Side chain choices in a minibinder against a Stenotrophomonas ankyrin repeat protein

The starting design is an 86-residue minibinder, modelled with a pair of strands, a helix and nearby loops resting against an ankyrin repeat domain-containing protein from Stenotrophomonas. All structures and binding outcomes here are computed predictions, and none comes from an experiment.

Target sequence: MSATDPELKRLLARFDDYHTFEGCELTCPESHGIDDDTPLHVAAFNNDVELLKGLMPFVTNIDVLGDIGLTPMANAVINEGFEAVVYLLSCGADPMILDEVGDSVLEIMKRRPVFNELVEQIESGSPGKVRGR

Starting binder sequence: MSEEVFERALKNPIIFKGRILYVDYDENGDIFTILSKENLSREEIREILKGDPRLKDIKYDIKPLRQPPVGGGVKYIPIDVVITRL

Backbone model:
């Protein structure tokens, strides 16, 4: 899939107002902005699950590294975007990727009580599974 | 950005290199929000936050996200800055 796909173009245009991408050409969900973050990182940071779902068919590297070595899921974790974290896990995002200081996404989750149940699920079994109860 | 964060930030002006900026802090998320009429570089964000007493004598890094402009007549760029304590 390329930036010429009408659906992708429409989705990427939603980032026109983000100064993250000032002076940058966006061709895919992994296009890097001024601090290395990508559209995928921004959607994750903002807990925008609908935008993440829209972008996902065009994603080739769900764990692309952005600002300070964070994956998109790590961006969701640091801003406590629970729904985005769950969605990204269900798409195969890897919670064991290390940031620049050697912390995995899972370790960052452990510092935030909102993720306690999710951390237990990840440590006990299948990282891609989301328990609905 | 919430209307509450925007209104609260407007009550906390600072002067940076001859420009008026507004800064809000949410201790629950360890997040600063900077309202600026112009985009700010990572280094400028570090300089703005360096003097803040809540960051005194700690080791930290910043993770900024520049949000879409807000406001009516005067537009501001909200920059959400998560503090990662090292």
């Amino acid at each position: 899939m390329s930036a010429t796909d009408p659906e992708l173009k429409r989705l990427l245009a939603r980032f026109d107002d983000y100064h993250t991408f000032e002076g940058c050409e966006l061709t895919c969900p992994e296009s890097h902005g001024i601090d290395d973050d990508t559209p995928l990182h921004v959607a994750a940071f903002n807990n925008d699950v609908e935008l993440l779902k829209g972008l996902m068919p065009f994603v080739t590297n769900i764990d692309v590294l952005g600002d300070i070595g964070l994956t998109p899921m790590a961006n969701a974790v640091i801003n406590e975007g629970f729904e985005a974290v769950v969605y990204l896990l269900s798409c195969g995002a890897d919670p064991m990727i290390l940031d620049e200081v050697g912390d995995s996404v899972l370790e960052i989750m452990k510092r935030r009580p909102v993720f306690n149940e999710l951390v237990e699920q990840i440590e006990s079994g299948s990282p891609g599974k989301v328990r609905g109860r | 950005m919430s209307e509450e964060v925007f209104e609260r930030a407007l009550k906390n002006p600072i002067i940076f290199k001859g420009r008026i900026l507004y800064v809000d802090y949410d201790e629950n998320g360890d997040i600063f929000t900077i309202l600026s009429k112009e985009n700010l570089s990572r280094e400028e964000i570090r300089e703005i936050l360096k003097g803040d007493p809540r960051l005194k004598d700690i080791k930290y890094d910043i993770k900024p996200l520049r949000q879409p402009p807000v406001g009516g007549g005067v537009k501001y760029i909200p920059i959400d800055v998560v503090i990662t304590r090292l």

The binder's fourth strand runs through the interface, placing Lys63 at target Asp37, Leu65 against target Val42 and Phe45, and Arg66 at target Asp35. Its fifth strand lies over target Phe45 and Ile78, while Arg42 reaches from its second helix to target Asp35 and Asp67. Each step makes one mutation in the template, meaning the best design so far, and only a mutation that improves the prediction is kept.

1. What happens when G29L puts a leucine into a binder loop? The mutation is predicted to diminish binding. Gly29 has no lasting contact with the target, and the leucine variant cannot be placed reliably. The loop may miss glycine's flexibility, but the contacts offer no explanation.

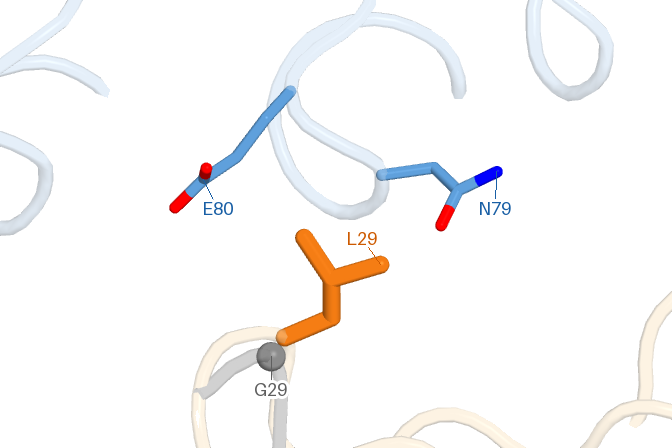
G29L is overlaid on the template's pose, with the old residue in gray, the new side chain in orange and target Asn79 and Glu80 in blue. The close-ups each come from a single predicted structure, whose polar contacts are dashed; the discussion ignores those that don't recur across predictions.

2. How does the loop after the fourth strand respond to P68I? Predicted binding diminishes sharply. Binder Pro68 rests against target Asp17 and Tyr18, whereas the isoleucine variant has no dependable position on the target. Isoleucine is also nonpolar, so what matters may be proline's ring, which restrains the backbone and fits well against aromatic side chains.

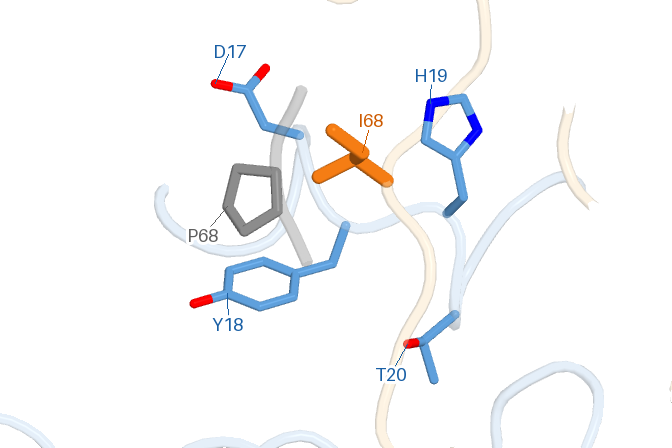
P68I is overlaid on the template's pose beside target Asp17, Tyr18, His19 and Thr20.

3. What about P64N, which replaces a proline within the fourth strand? This is predicted to diminish binding. Binder Pro64 only grazes target Asp35, Asp37 and Asp67, and with asparagine the arrangement of the complex becomes uncertain. Little direct contact is at stake, so asparagine's modest tendency to form strands is one possible cause.

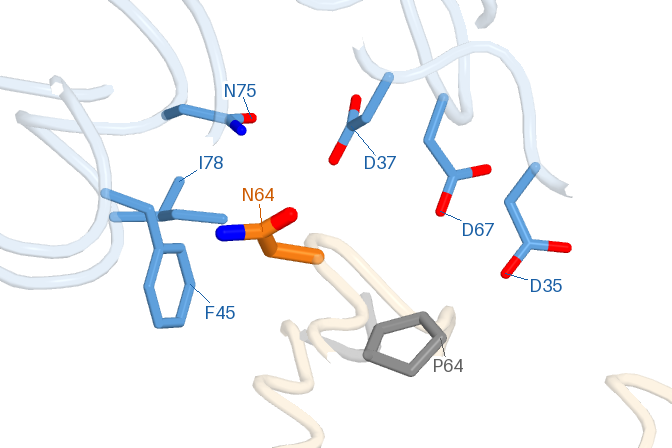
P64N is superimposed on the template's pose, with target residues including Asp35, Asp37 and Asp67.

4. What does K63Q, a swap from charged to neutral in the same strand, do? It is expected to diminish binding. Binder Lys63 forms a salt bridge with target Asp37 and lies along Asp67, Ile68, Leu70 and Ile78. The variant yields no trustworthy complex. Glutamine is shorter and uncharged, and probably cannot match lysine's combination of a nonpolar stem and a positive tip.

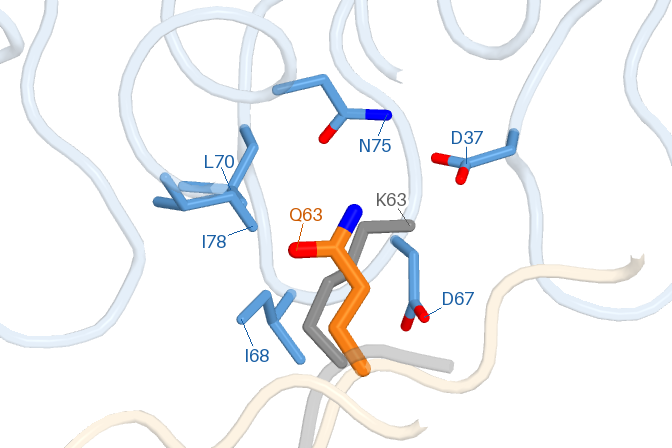
K63Q is laid onto the template's pose among target Asp37, Asp67, Ile68, Leu70, Asn75 and Ile78.

5. How does R42G in the second helix fare? It is predicted to diminish binding greatly. Binder Arg42 makes salt bridges with target Asp35 and Asp67, and without it the binder finds no clear placement. Glycine removes the charge that complements these acidic loops, and it may loosen the helix too.

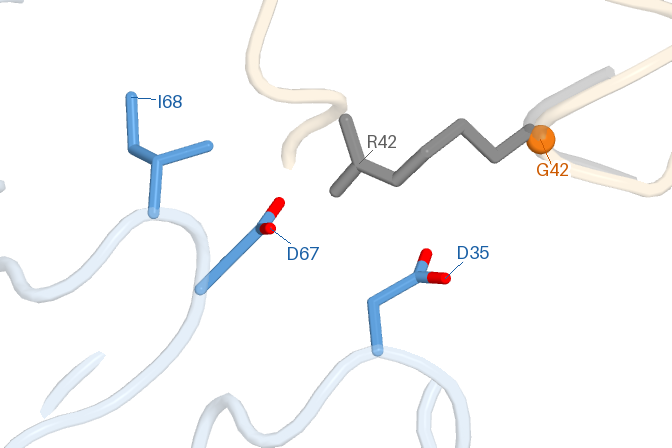
R42G is overlaid on the template's pose near target Asp35, Asp67 and Ile68.

6. What follows from V5E in the first helix? Modelled binding diminishes steeply. Binder Val5 makes no consistent contact with the target, so the interface does not explain why the variant's docking is uncertain. A charge here might disturb the binder's own fold.

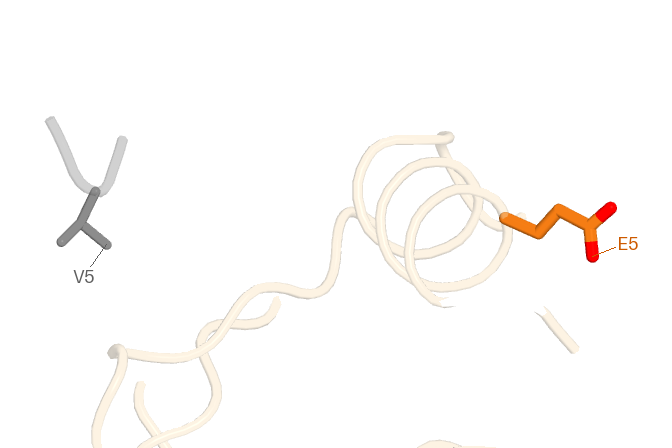
V5E is shown on the template's pose, with no target residue close enough to draw.

7. What if P64V places a valine in the fourth strand? The mutation is predicted to boost binding, and it joins the template. Where proline only brushed the target, Val64 makes a backbone hydrogen bond to target Asp67. Binder Arg66 gains backbone hydrogen bonds with target His19 and Thr20, and binder Lys63 now touches target Asn75, although binder Asn39 loses its hold on target His19. Replacing proline frees a backbone NH, but asparagine does that too, so valine's branched, strand-favoring shape is the likelier distinction.

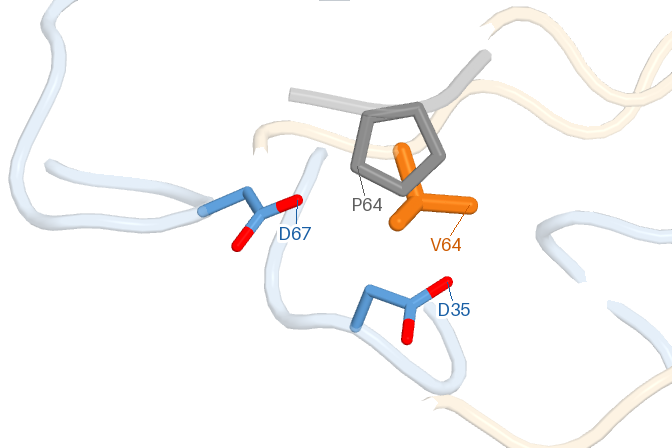
P64V is shown beside target Asp35 and Asp67.

8. How does N39Y, an aromatic ring in a binder loop, affect the new template? Predicted binding is much diminished. Binder Asn39 hydrogen bonds to target Glu22, while the tyrosine variant has no reliable bound arrangement. Tyrosine can also donate a hydrogen bond, but its bulk and longer reach may not suit this spot.

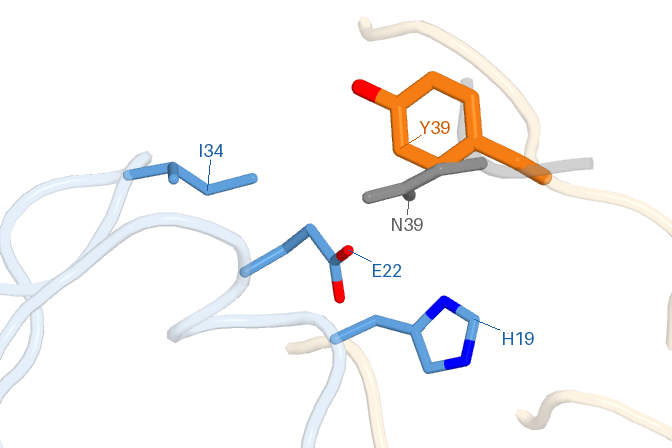
N39Y appears with target His19, Glu22 and Ile34.

9. What comes of F32L in the third strand? Predicted binding is essentially unchanged, and the template keeps Phe32. Neither side chain stays in touch with the target. Binder Lys63 loses contact with target Ile78, and binder Arg66 loses its backbone bond to target His19, at no evident cost.

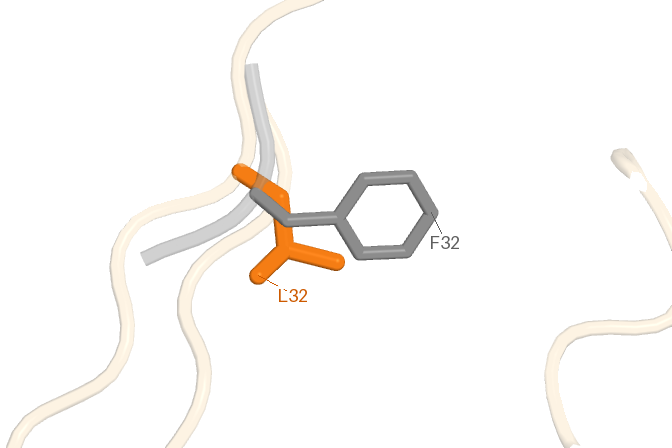
F32L is shown with no target residue near enough to include.

10. How does valine serve in the second helix, as R42V? It is predicted to diminish binding severely. In the template, Arg42 leans on target Asp35 and pairs its charge with Asp35 and Asp67. The valine variant cannot be positioned with confidence. Like glycine, valine is uncharged and poorly suited to helices, so either shortcoming could be responsible.

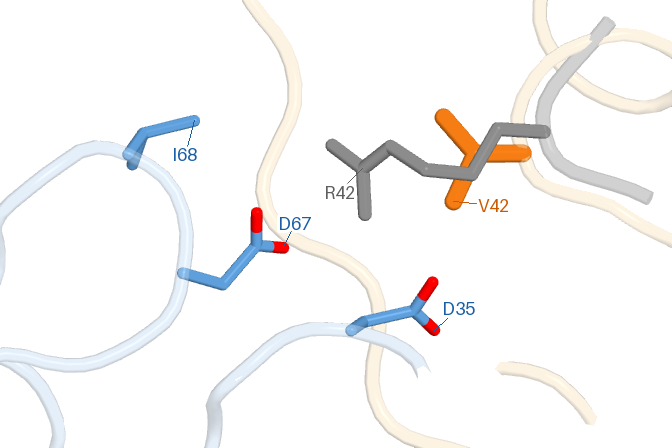
R42V is drawn with target Asp35, Asp67 and Ile68.

11. What happens when L65E brings an acid into the fourth strand? Computed binding diminishes by a wide margin. Binder Leu65 covers target Val42 and Phase45, and the glutamate variant settles into no convincing complex. Burying a charge against this nonpolar patch is probably costly, especially on a target that is already acidic.

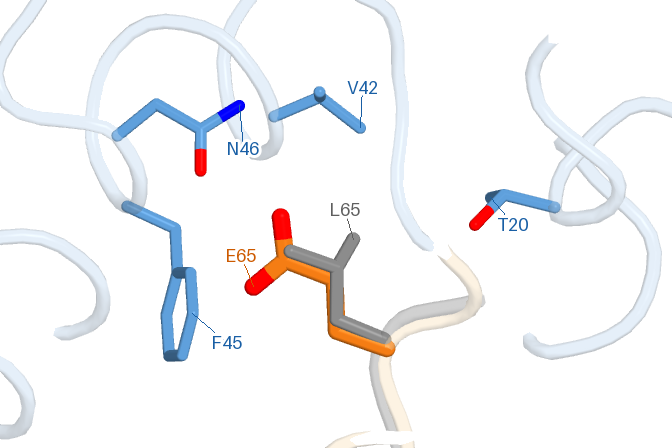
L65E is overlaid on the template's pose near target Thr20, Val42, Phe45 and Asn46.

12. What does G29L do in a template that carries Val64? Here it is predicted to boost binding strongly, and it is kept. Gly29 had no regular target contact, but Leu29 lies against target Asn79 and Glu80, plausibly widening the interface. Binder Asn39 regains contact with target His19, while binder Arg66 gives up its backbone bond to that residue. Only P64V separates this variant from the one in step 1, so the value of a mutation can depend on the rest of the sequence.

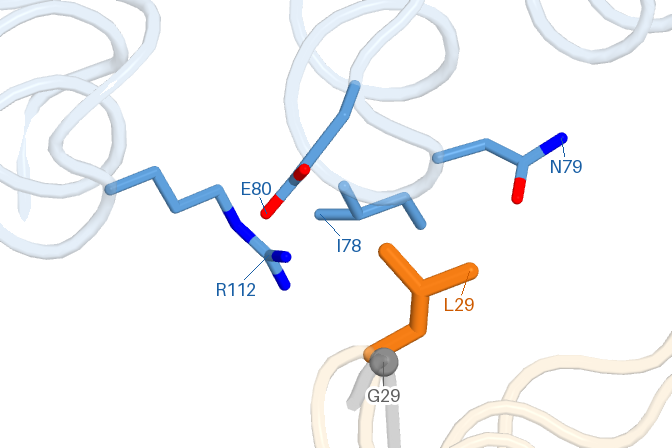
G29L is shown with target Ile78, Asn79, Glu80 and Arg112.

13. How does T84K, a longer and charged residue in the fifth strand, turn out? It is expected to boost binding and enters the template. Binder Thr84 scarcely reaches target Ile68, whereas Lys84 rests on it and forms salt bridges with target Asp99 and Asp103. The new charge also sits near target Arg111, but attraction to the acids appears to outweigh that repulsion.

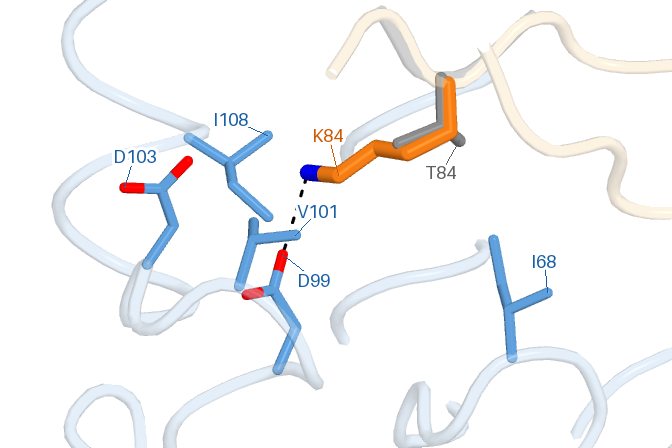
T84K appears among target Ile68, Asp99, Val101, Asp103 and Ile108.

14. What is the effect of R42Y, a large polar residue in the second helix? Predicted binding diminishes drastically. Binder Tyr42 touches target Asp35 and hydrogen bonds to Asp67, but arginine's salt bridges to them are gone. Binder Val64 also parts from target Asp35, and binder Arg66 loses its backbone-to-backbone bond with target Thr20. A neutral hydrogen bond seems a poor substitute for charge pairing here.

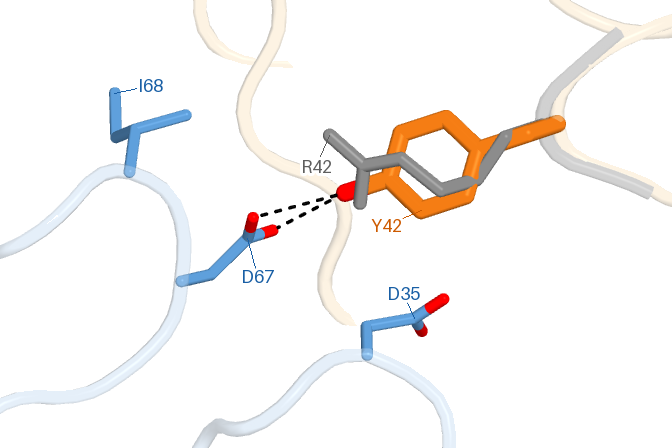
R42Y is shown next to target Asp35, Asp67 and Ile68.

15. And the same exchange in the fourth strand, R66Y? This is predicted to diminish binding. Binder Tyr66 still contacts target His19 and Ile34 and keeps some backbone hydrogen bonding to Thr20. It lacks arginine's salt bridge to target Asp35, as well as its packing and backbone-to-backbone pairing with Thr20. Other contacts slip too, including the bond from binder Asn39 to target Glu22, so lost charge may be only part of the cause.

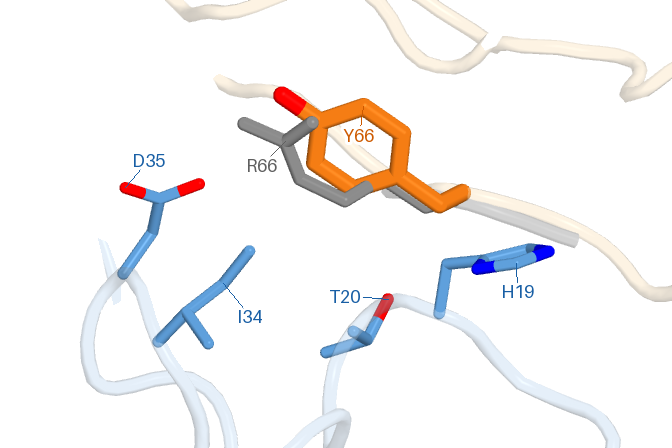
R66Y is drawn beside target His19, Thr20, Ile34 and Asp35.

16. What does one extra carbon do, with V82L in the fifth strand? It is predicted to diminish binding heavily. Binder Val82 fits against target Phe45 and Ile78, but Leu82 meets only Ile78, and binder Lys63 no longer rests on target Asn75. Valine's compact shape apparently suits this site in a way that another nonpolar residue need not.

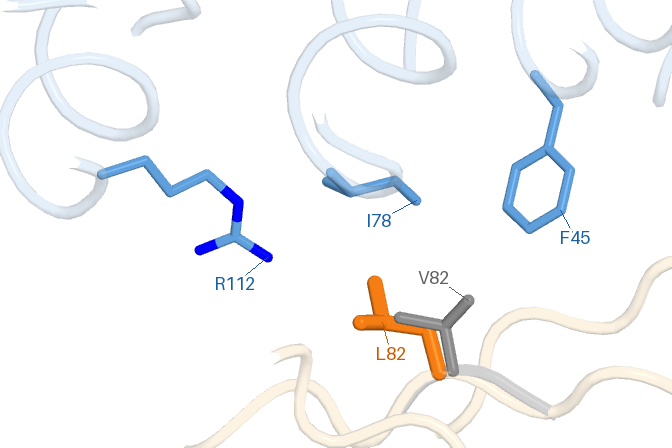
V82L appears with target Phe45, Ile78 and Arg112.

17. How does R42M, with its long, flexible side chain, compare? Modelled binding is greatly diminished. Binder Met42 touches target Asp35 but cannot form arginine's salt bridges. Contacts of binder Ile31 with target Phe45 and of binder Val64 with target Asp35 also vanish. Methionine suits helices well, which points to missing positive charge as the weakness it shares with glycine, valine and tyrosine.

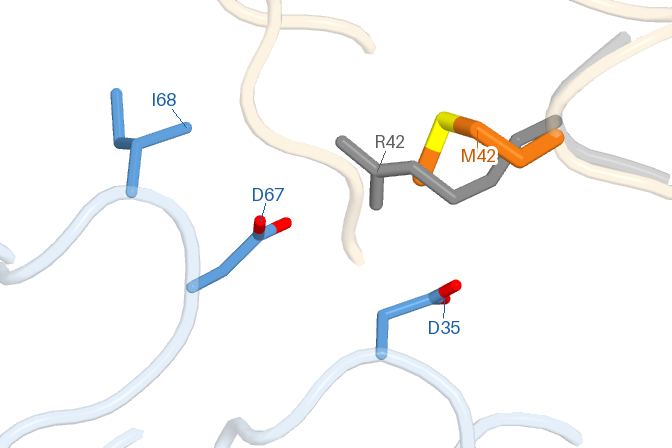
R42M is shown near target Asp35, Asp67 and Ile68.

18. What happens when V64K adds a positive charge to the fourth strand? The mutation is predicted to diminish binding sharply. Binder Val64 sits against target Asp35 and bonds through its backbone to target Asp67, while Lys64 merely skims them. Binder Asn39, Lys63 and Leu65 also lose interactions with target Glu22, Asn75 and Val42, respectively. Nearby acids do not guarantee a salt bridge, and lysine may unsettle a strand that valine holds in place.

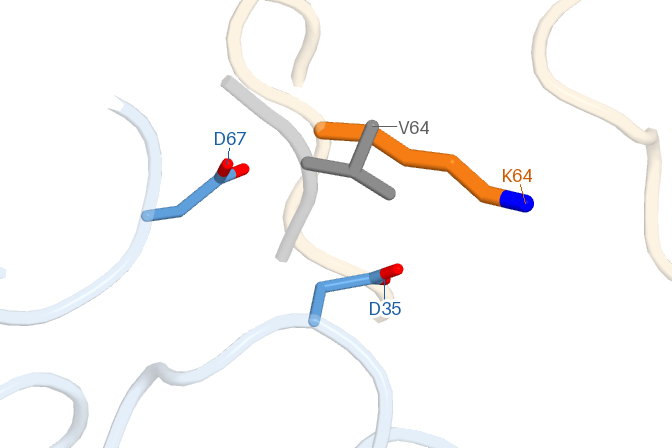
V64K is drawn with target Asp35 and Asp67.

The best design in the series carries G29L, P64V and T84K. It is predicted to bind far better than the starting design, and its interface is modelled with confidence.

Final binder sequence: MSEEVFERALKNPIIFKGRILYVDYDENLDIFTILSKENLSREEIREILKGDPRLKDIKYDIKVLRQPPVGGGVKYIPIDVVIKRL

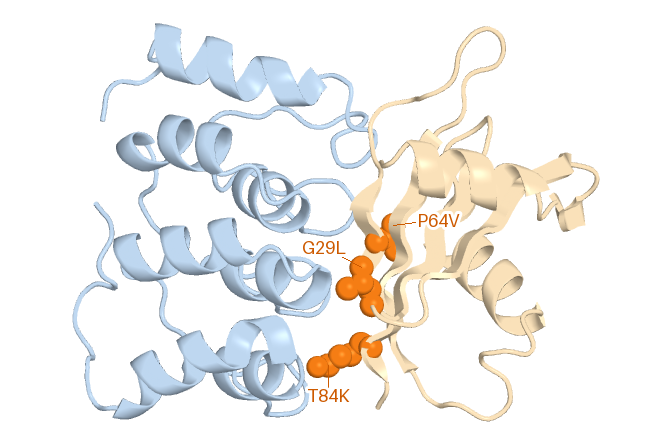
The whole final complex shows the target in pale blue and the binder in pale orange, with side chains that differ from the start as orange spheres.

The predictions favor a binder that meets this target's acidic loops with long, well-placed positive side chains: Arg42 for target Asp35 and Asp67, Lys63 for target Asp37, Arg66 for target Asp35, and Lys84 for target Asp99 and Asp103. The nonpolar patch of target Val42, Phe45 and Ile78 calls for closely fitting hydrophobic residues, supplied by binder Leu65 and Val82. Valine is preferred at binder position 64, where the backbone bonds to the target, and with it in place Leu29 adds contact at target Glu80. Binder Pro68 and Asn39 are worth keeping for their fit against the target's loop from Asp17 to Glu22.

In the binder, the predictions argue against neutral residues at 42, 63 and 66, an acid at 5 or 65, asparagine or lysine at 64, and bulkier replacements at 39, 68 and 82.